# Tuning a minibinder against a methyl-accepting chemotaxis protein

The target is a methyl-accepting chemotaxis protein, or possibly one domain of it: MASQWHSQVSQKLFMARTLLKQAQNVPSAEPEAQAPGTDQALLREAAIQGATELMIRARRLLLNLIAQLYQHRSAEPATLAELAGLIGEETNEVRQLRELERQAGSWWNHLEQLETAQSRPAEPRKTVSADNIIAISAETGPDRSGTALLNTVGAMKIFADDLAEQHSEW

The starting design is a 68-residue minibinder: NNLSKYEKERLIIAAYAVGGLLYQMLIEKYGKASEEELVKQWRDLLDVDDPEVIKFFRDYIRKTYLNQ

The two are predicted to dock like this:
Amino acid sequence: MASQWHSQVSQKLFMARTLLKQAQNVPSAEPEAQAPGTDQALLREAAIQGATELMIRARRLLLNLIAQLYQHRSAEPATLAELAGLIGEETNEVRQLRELERQAGSWWNHLEQLETAQSRPAEPRKTVSADNIIAISAETGPDRSGTALLNTVGAMKIFADDLAEQHSEW
Amino acid sequence: NNLSKYEKERLIIAAYAVGGLLYQMLIEKYGKASEEELVKQWRDLLDVDDPEVIKFFRDYIRKTYLNQ
Repeated sequence: MASQWHSQVSQKLFMARTLLKQAQNVPSAEPEAQAPGTDQALLREAAIQGATELMIRARRLLLNLIAQLYQHRSAEPATLAELAGLIGEETNEVRQLRELERQAGSWWNHLEQLETAQSRPAEPRKTVSADNIIAISAETGPDRSGTALLNTVGAMKIFADDLAEQHSEW
Repeated sequence: NNLSKYEKERLIIAAYAVGGLLYQMLIEKYGKASEEELVKQWRDLLDVDDPEVIKFFRDYIRKTYLNQ
């Protein structure tokens, strides 16, 4: 019994993964396209930001899925704290997410860092300025490499699928 | 429902990122991609109700994938 919530989580993660894989396969080594702000660099940056938006929304839907599994069908918790208030700190899913929250390298914390970086008000950044992009990535941001993002997408997918399997007999 | 300028910008960037993929998927599944189906799929994917963002995406897909 895959719910519409699980289907929407899966769809968003599939799209995020596809964008990230396509961004890794974009030829960026063509000599005539070395200038910062080329179409290749713009496509890669857009894919990273788009995949991040999809992952952020998938996590929000994952919280809603858990609330629904505990019979809170109208609830839409936006945070782990809100979910815990609905279903209790002692529930298996809240305990699992709290453990991920404590693990510095978890997909949960990676996504928290990504969401924080994308939520900050910033000067509209011209996508043609690679120097600004590089400086931001090198000094202050979460790991935005394709490998790191794909690992987080994959870990989220496993979590969502395991959740659906655990509750499929209900 | 009031998106900040900042939130609208992020959705527009995400729209650019997914537009080509959605177009490709509709062509593969149905043999064609209508403007209305692309807009619907995009809105469902990103949970968008803001009219300015929807108009921006509609204009973008017209120019880029439908040659209008």

The site is mostly helical. The target's M15, L19, A46 and L54 offer a nonpolar surface, bordered by the charged K12, E53 and R57 and a polar stretch around Q118. The binder meets it with one face of helix 1 and with L45 and L46 on helix 2.

Every structure and binding outcome here is computed, not measured. Each round makes one or two changes to the incumbent, the best design so far, and compares the result with it.

## Round 1: D44E

The binder's D44, on helix 2, just grazes the target's K12. Glutamate keeps the charge and adds one carbon. True or false: D44E makes little difference to binding.

Prediction: False. Predicted binding deteriorates.

The variant has no reliable docked pose, so there are no new contacts to read, and the faint original one doesn't explain the loss. D44 stays.

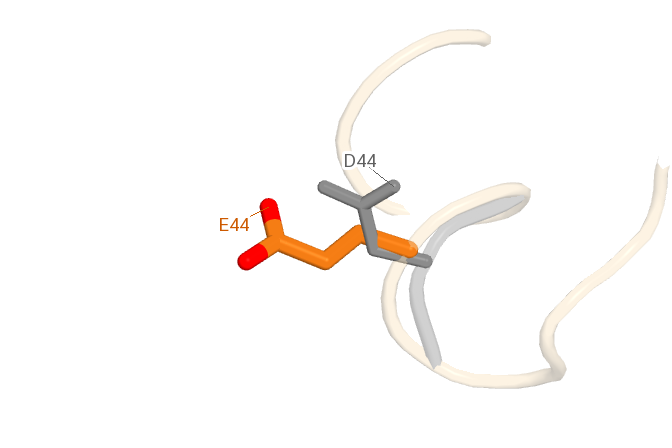
D44E, with no target residue near enough to draw; in the close-ups, old side chains are gray, new ones orange and target residues blue. The close-ups each come from a single predicted structure, whose polar contacts are dashed; the description keeps to bonds found in a majority of the models.

## Round 2: W42F

The binder's W42, also on helix 2, has no lasting contact with the target. If we swap in the smaller ring of phenylalanine, does the binder hold on any differently?

Prediction: Yes, it is expected to hold on better.

F42 makes no steady contact either, but the binder's Y6 now reaches the target's A122, and its Y16 rests against the target's L43. The smaller ring may let the binder's helices settle differently. W42F joins the incumbent.

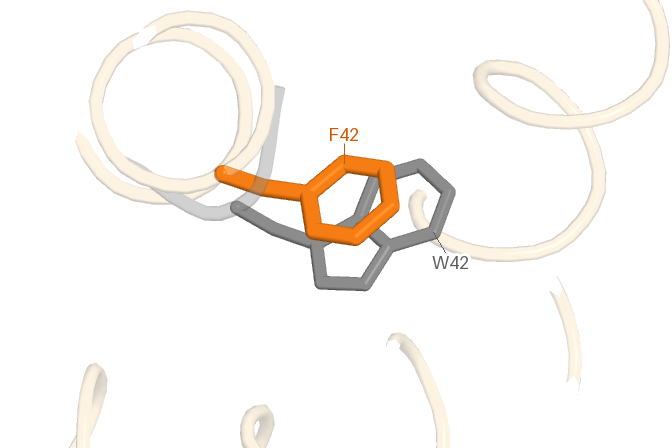
W42F, with no target residue close enough to be drawn.

## Round 3: I27K + L46M

On binder helix 1, I27 makes no steady target contact. On helix 2, L46 lies against the target's L54 and R57, with a backbone hydrogen bond to R57. Is I27K + L46M favourable for binding?

Prediction: Yes, strongly favourable in the model.

M46 keeps those contacts and adds the target's E53, while K27 stays out of the interface. Flexible, unbranched methionine may fit this surface better, and lysine may suit a position facing solvent, but the credit can't be divided. Both changes carry forward.

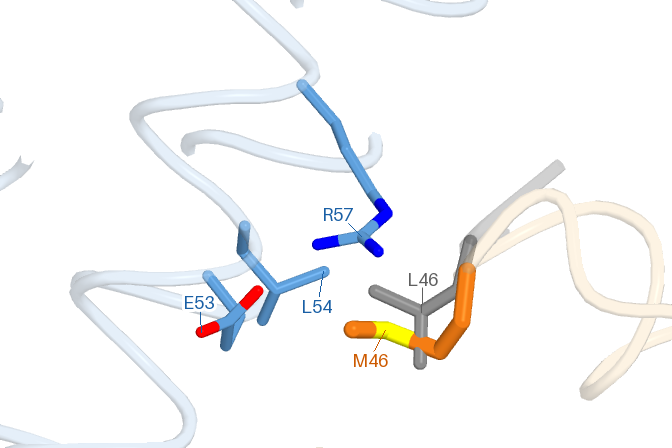
L46M beside the target's E53, L54 and R57.

## Round 4: I13L

The binder's I13, on helix 1, sits against the target's A46 and Q49. Leucine is the same size but branches farther from the backbone. True or false: I13L leaves binding much as it is.

Prediction: False. Modelled binding weakens.

L13 keeps both partners and adds the target's L42 and E45, but the binder's D44 loses a backbone hydrogen bond to the target's K12. A wider reach here may unsettle the fit elsewhere. The incumbent keeps I13.

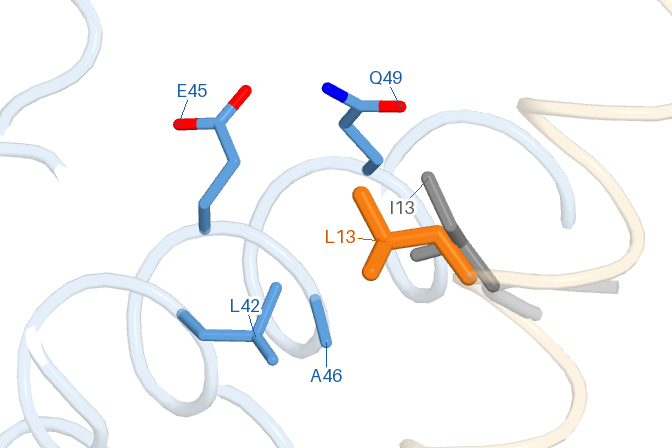
I13L with the target's L42, E45, A46 and Q49.

## Round 5: Y16N

Y16, on binder helix 1, leans on the target's L43 and A46. If we put in a small, polar asparagine, does the grip change?

Prediction: Yes, the computed grip is much weaker.

N16 has no steady partner, and the backbone hydrogen bond from the binder's D44 to the target's K12 disappears. A new hydrogen bond between the binder's Q24 and the target's Q22 doesn't compensate. A polar amide is probably a poor neighbour for this nonpolar patch. Y16 stays.

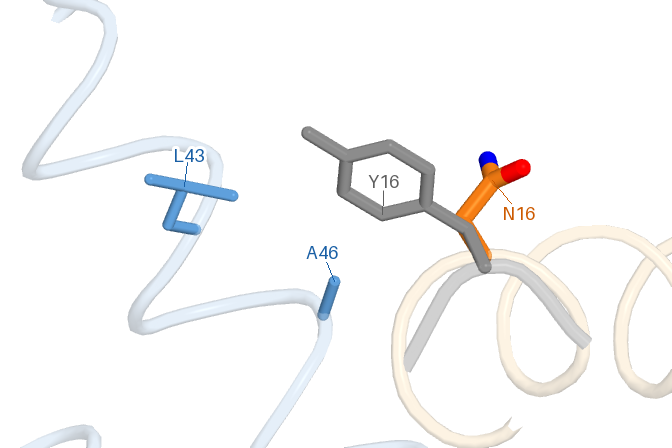
Y16N near the target's L43 and A46.

## Round 6: L21Y + L45I

The binder's L21, on helix 1, touches the target's M15 and T18. Its L45, on helix 2, touches the target's K12, M15 and L54, with a backbone hydrogen bond to K12. Would you call L21Y + L45I favourable?

Prediction: No, it is predicted to be highly unfavourable.

No convincing pose emerges. Both leucines meet the target's M15, where a bulky tyrosine or a β-branched isoleucine could spoil the fit, and either or both may be responsible. Neither is kept.

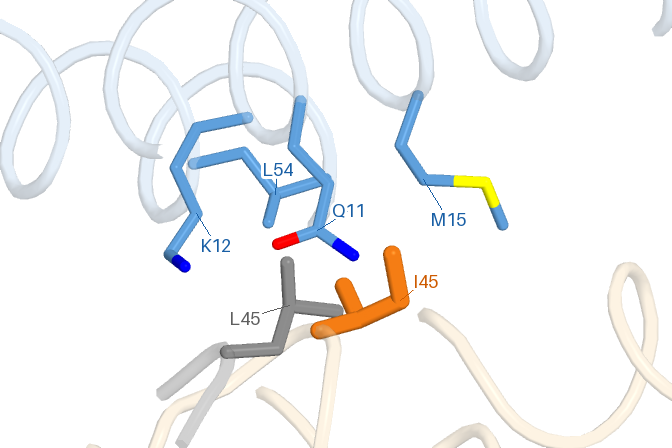
L45I with the target's Q11, K12, M15 and L54.

## Round 7: L45F

Now only the binder's L45 changes, putting an aromatic ring where leucine meets the target's K12, M15 and L54. True or false: L45F hardly affects binding.

Prediction: False. Computed binding falls sharply.

F45 still touches the target's M15 and L54 and picks up Q11, but it loses K12, hydrogen bond included. Next door, the binder's M46 stops packing against the target's R57. The spot seems to need leucine's shape as well as its greasiness. L45 remains.

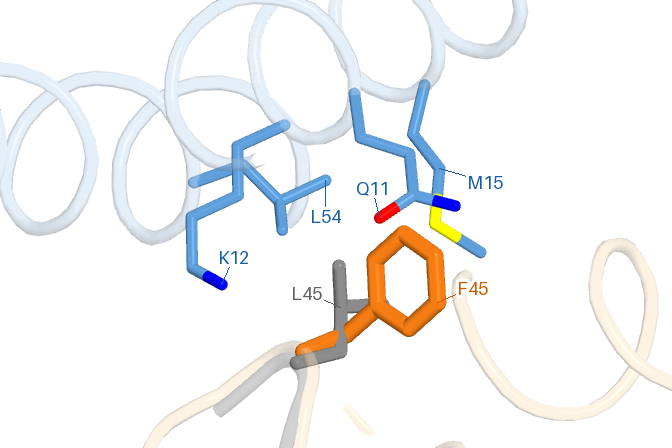
L45F among the target's Q11, K12, M15 and L54.

## Round 8: Y6N

Early in binder helix 1, Y6 lies along the target's Q118, S119, R120 and P121, hydrogen bonding to the backbone of Q118 and R120. With asparagine in its place, does the binder hold on any differently?

Prediction: Yes, the modelled hold improves.

N6 touches only the target's S119, and both hydrogen bonds are gone. The contacts don't explain the gain, though they show that more of them need not mean a better prediction. Y6N enters the incumbent.

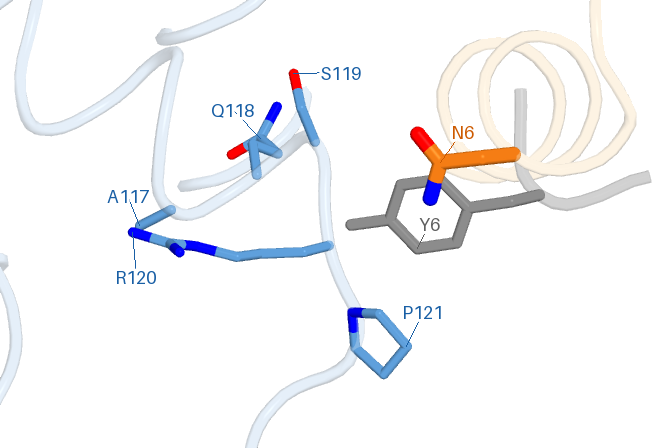
Y6N alongside the target's A117, Q118, S119, R120 and P121.

## Round 9: A17Y

The binder's A17, midway along helix 1, nestles against the target's L19 and A46. Is tyrosine a favourable replacement?

Prediction: No, it is expected to be very unfavourable.

The model finds no dependable pose. Alanine's single methyl group already reaches the target, so a ring probably has nowhere to go. A17 stays.

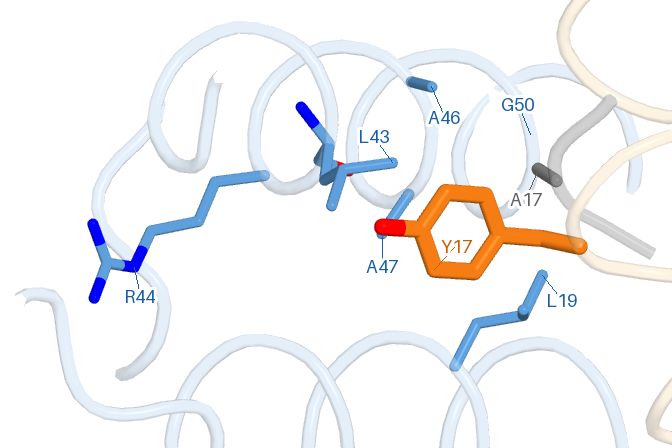
A17Y with the target's L19, L43, R44, A46, A47 and G50.

## Round 10: A17E

The same binder alanine, facing the target's L19 and A46, now becomes glutamate. True or false: A17E changes binding very little.

Prediction: False. Predicted binding is far worse.

E17 touches the target's A46 and A47 but loses L19, and the binder's M46 no longer packs against the target's R57. Extra length is a likely problem, compounded by a charge in nonpolar surroundings. The change is dropped.

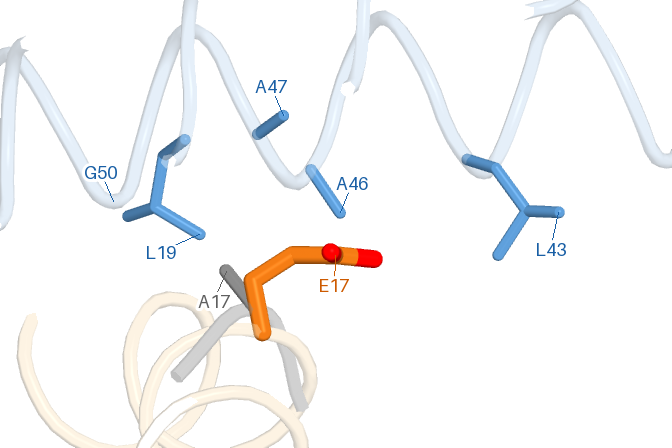
A17E facing the target's L19, L43, A46, A47 and G50.

## Round 11: R10Y + L11F

On binder helix 1, R10 forms a salt bridge with the target's E53, hydrogen bonds to S119 and lies against Q118. The binder's L11 only brushes the target's R57. If both become aromatic, does the hold change?

Prediction: Yes, the binder is expected to lose much of its hold.

The variant yields no trustworthy pose. Tyrosine cannot replace the salt bridge, a plausible cause, but added bulk at position 11 could also contribute. The incumbent stands.

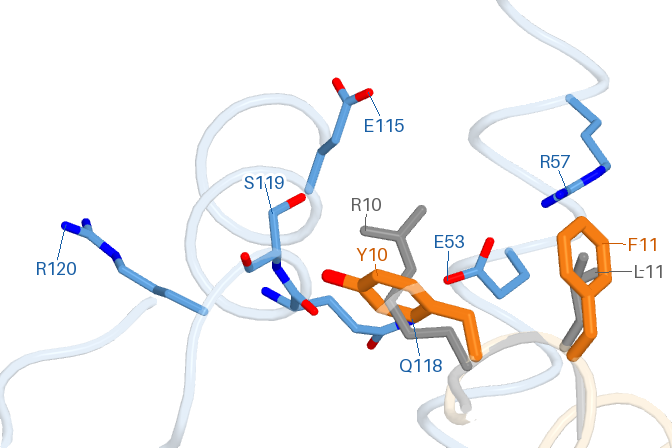
R10Y + L11F, laid onto the earlier design's pose, with the target's E53, R57, E115, Q118, S119 and R120.

## Round 12: I13L

This change returns on an incumbent that now carries N6. The binder's I13 still rests on the target's A46 and Q49. Is leucine favourable in this setting?

Prediction: Neutral, with computed binding about the same.

L13 keeps the same two partners. The binder's R10 gains the target's Q49, and its Y16 gains the target's L42. In exchange, R10 loses its packing with E53 and its hydrogen bond to S119, and the binder's N6 leaves S119 too. These shifts may cancel out. Leucine helps in neither setting, so I13 stays.

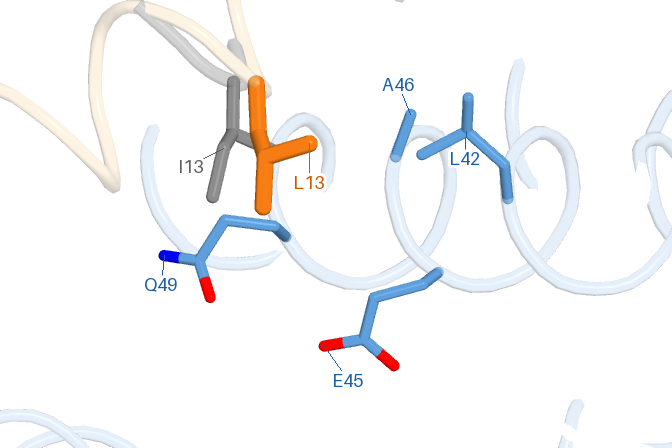
I13L next to the target's L42, E45, A46 and Q49.

## Round 13: A14V + M46L

The binder's A14, on helix 1, lightly touches the target's G50 and E53. Its M46 contacts the target's E53, L54 and R57. True or false: A14V + M46L has little effect on binding.

Prediction: False. Modelled binding declines.

V14 presses against the target's E53, and the binder's V18 reaches the target's M15, but L46 retains only R57. The binder's N6 and R10 lose the same contacts as in round 12. This fits a preference for methionine at 46, though crowding by valine could equally be the cause. Neither change carries forward.

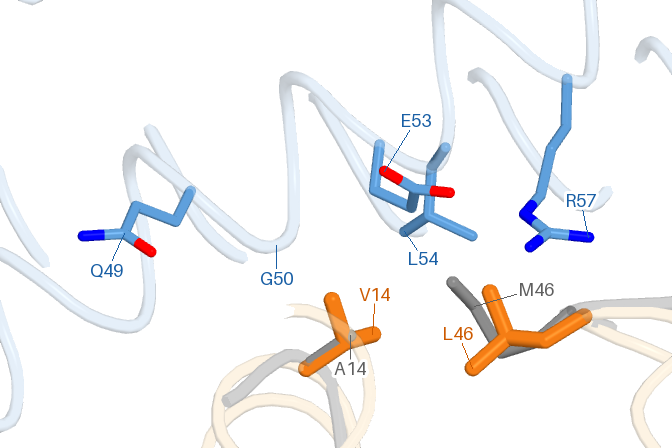
A14V + M46L with the target's Q49, G50, E53, L54 and R57.

## Round 14: N6S + A17G

The binder's N6 touches the target's S119, and its A17 touches the target's L19 and A46. If we shrink both, does the binder hold on any differently?

Prediction: Yes, its predicted hold loosens.

S6 has no lasting contact, and G17 only skims its partners. The binder's R10 loses its hydrogen bond to the target's S119, and M46 its packing against R57. Glycine may leave a gap and destabilise the helix, but serine's share is unknown. The incumbent is unchanged.

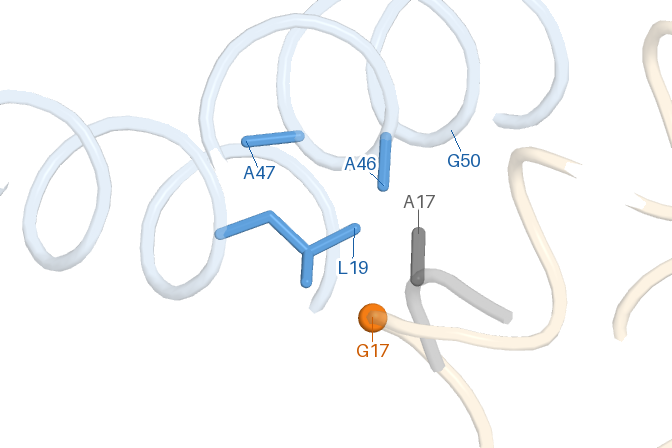
A17G near the target's L19, A46, A47 and G50.

## Round 15: A17L

Leucine offers a larger, wholly nonpolar side chain where the binder's A17 meets the target's L19 and A46. Is A17L favourable?

Prediction: No, it is strongly unfavourable in the model.

No credible pose appears. Aromatic, charged and aliphatic replacements have all fared badly, which points to size as the shared problem. A17 is retained.

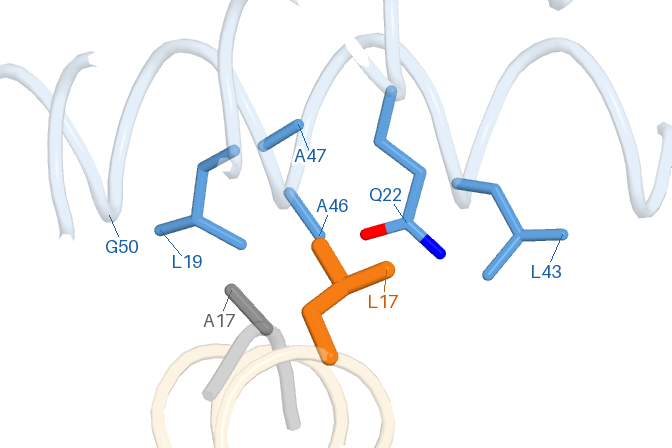
A17L with the target's L19, Q22, L43, A46, A47 and G50.

## Round 16: Y16V

The binder's Y16, against the target's L43 and A46, becomes a small, nonpolar valine. True or false: Y16V makes little difference to binding.

Prediction: True. Expected binding is about the same.

V16 makes no steady contact, just like the much poorer N16, so lost contacts can't explain the difference between them. Nonpolar character may matter more than the ring, although the two were tried on different incumbents. Y16 stays.

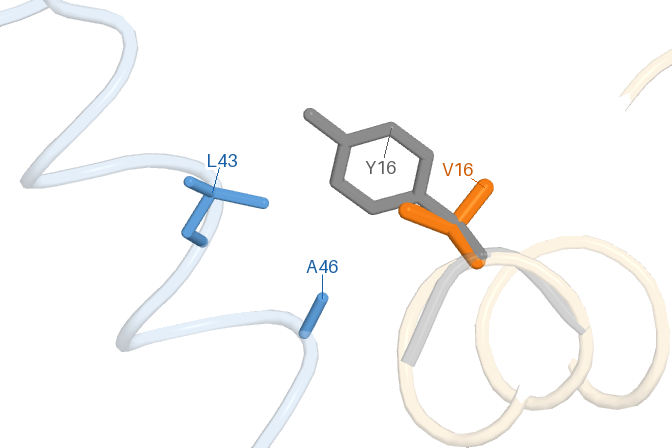
Y16V beside the target's L43 and A46.

## What this target wants from a binder

The best design carries Y6N + I27K + W42F + L46M: NNLSKNEKERLIIAAYAVGGLLYQMLKEKYGKASEEELVKQFRDLMDVDDPEVIKFFRDYIRKTYLNQ

Its interface is confidently modelled, and its predicted binding is far better than the starting design's.

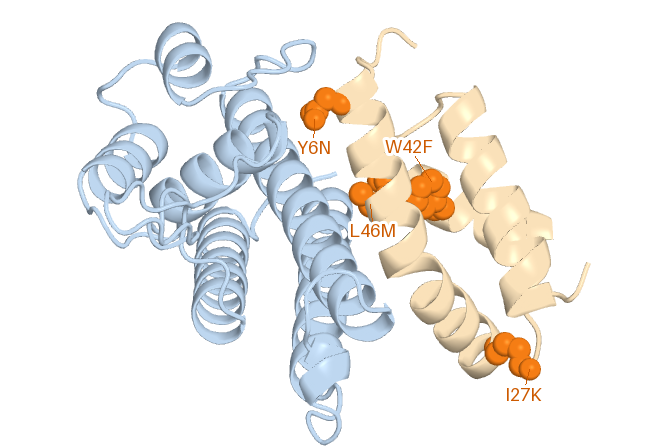
The whole final complex, with the target pale blue, the binder pale orange and side chains that differ from the start as orange spheres.

The predictions favour a close-fitting nonpolar centre. On binder helix 1, that means alanine at 17 against the target's L19 and A46, isoleucine at 13 against A46 and Q49, and tyrosine or valine at 16. The binder's L21, L22 and M25 cover the target's M15, though none was varied alone. On helix 2, the predictions favour leucine at 45, against the target's K12, M15 and L54. Methionine at 46 spans the target's E53, L54 and R57, with support only from paired changes.

Polar contacts frame that centre. The binder's R10 pairs with the target's E53, while D44 makes a backbone hydrogen bond and D47 a salt bridge to the target's K12. Asparagine is favoured over tyrosine at binder position 6, and phenylalanine over tryptophan at 42, away from the interface.

The predictions argue against enlarging the binder's A17, putting a ring at 45, placing asparagine at 16 or lengthening D44. More tentatively, they discourage glycine at 17 and giving up the arginine at 10.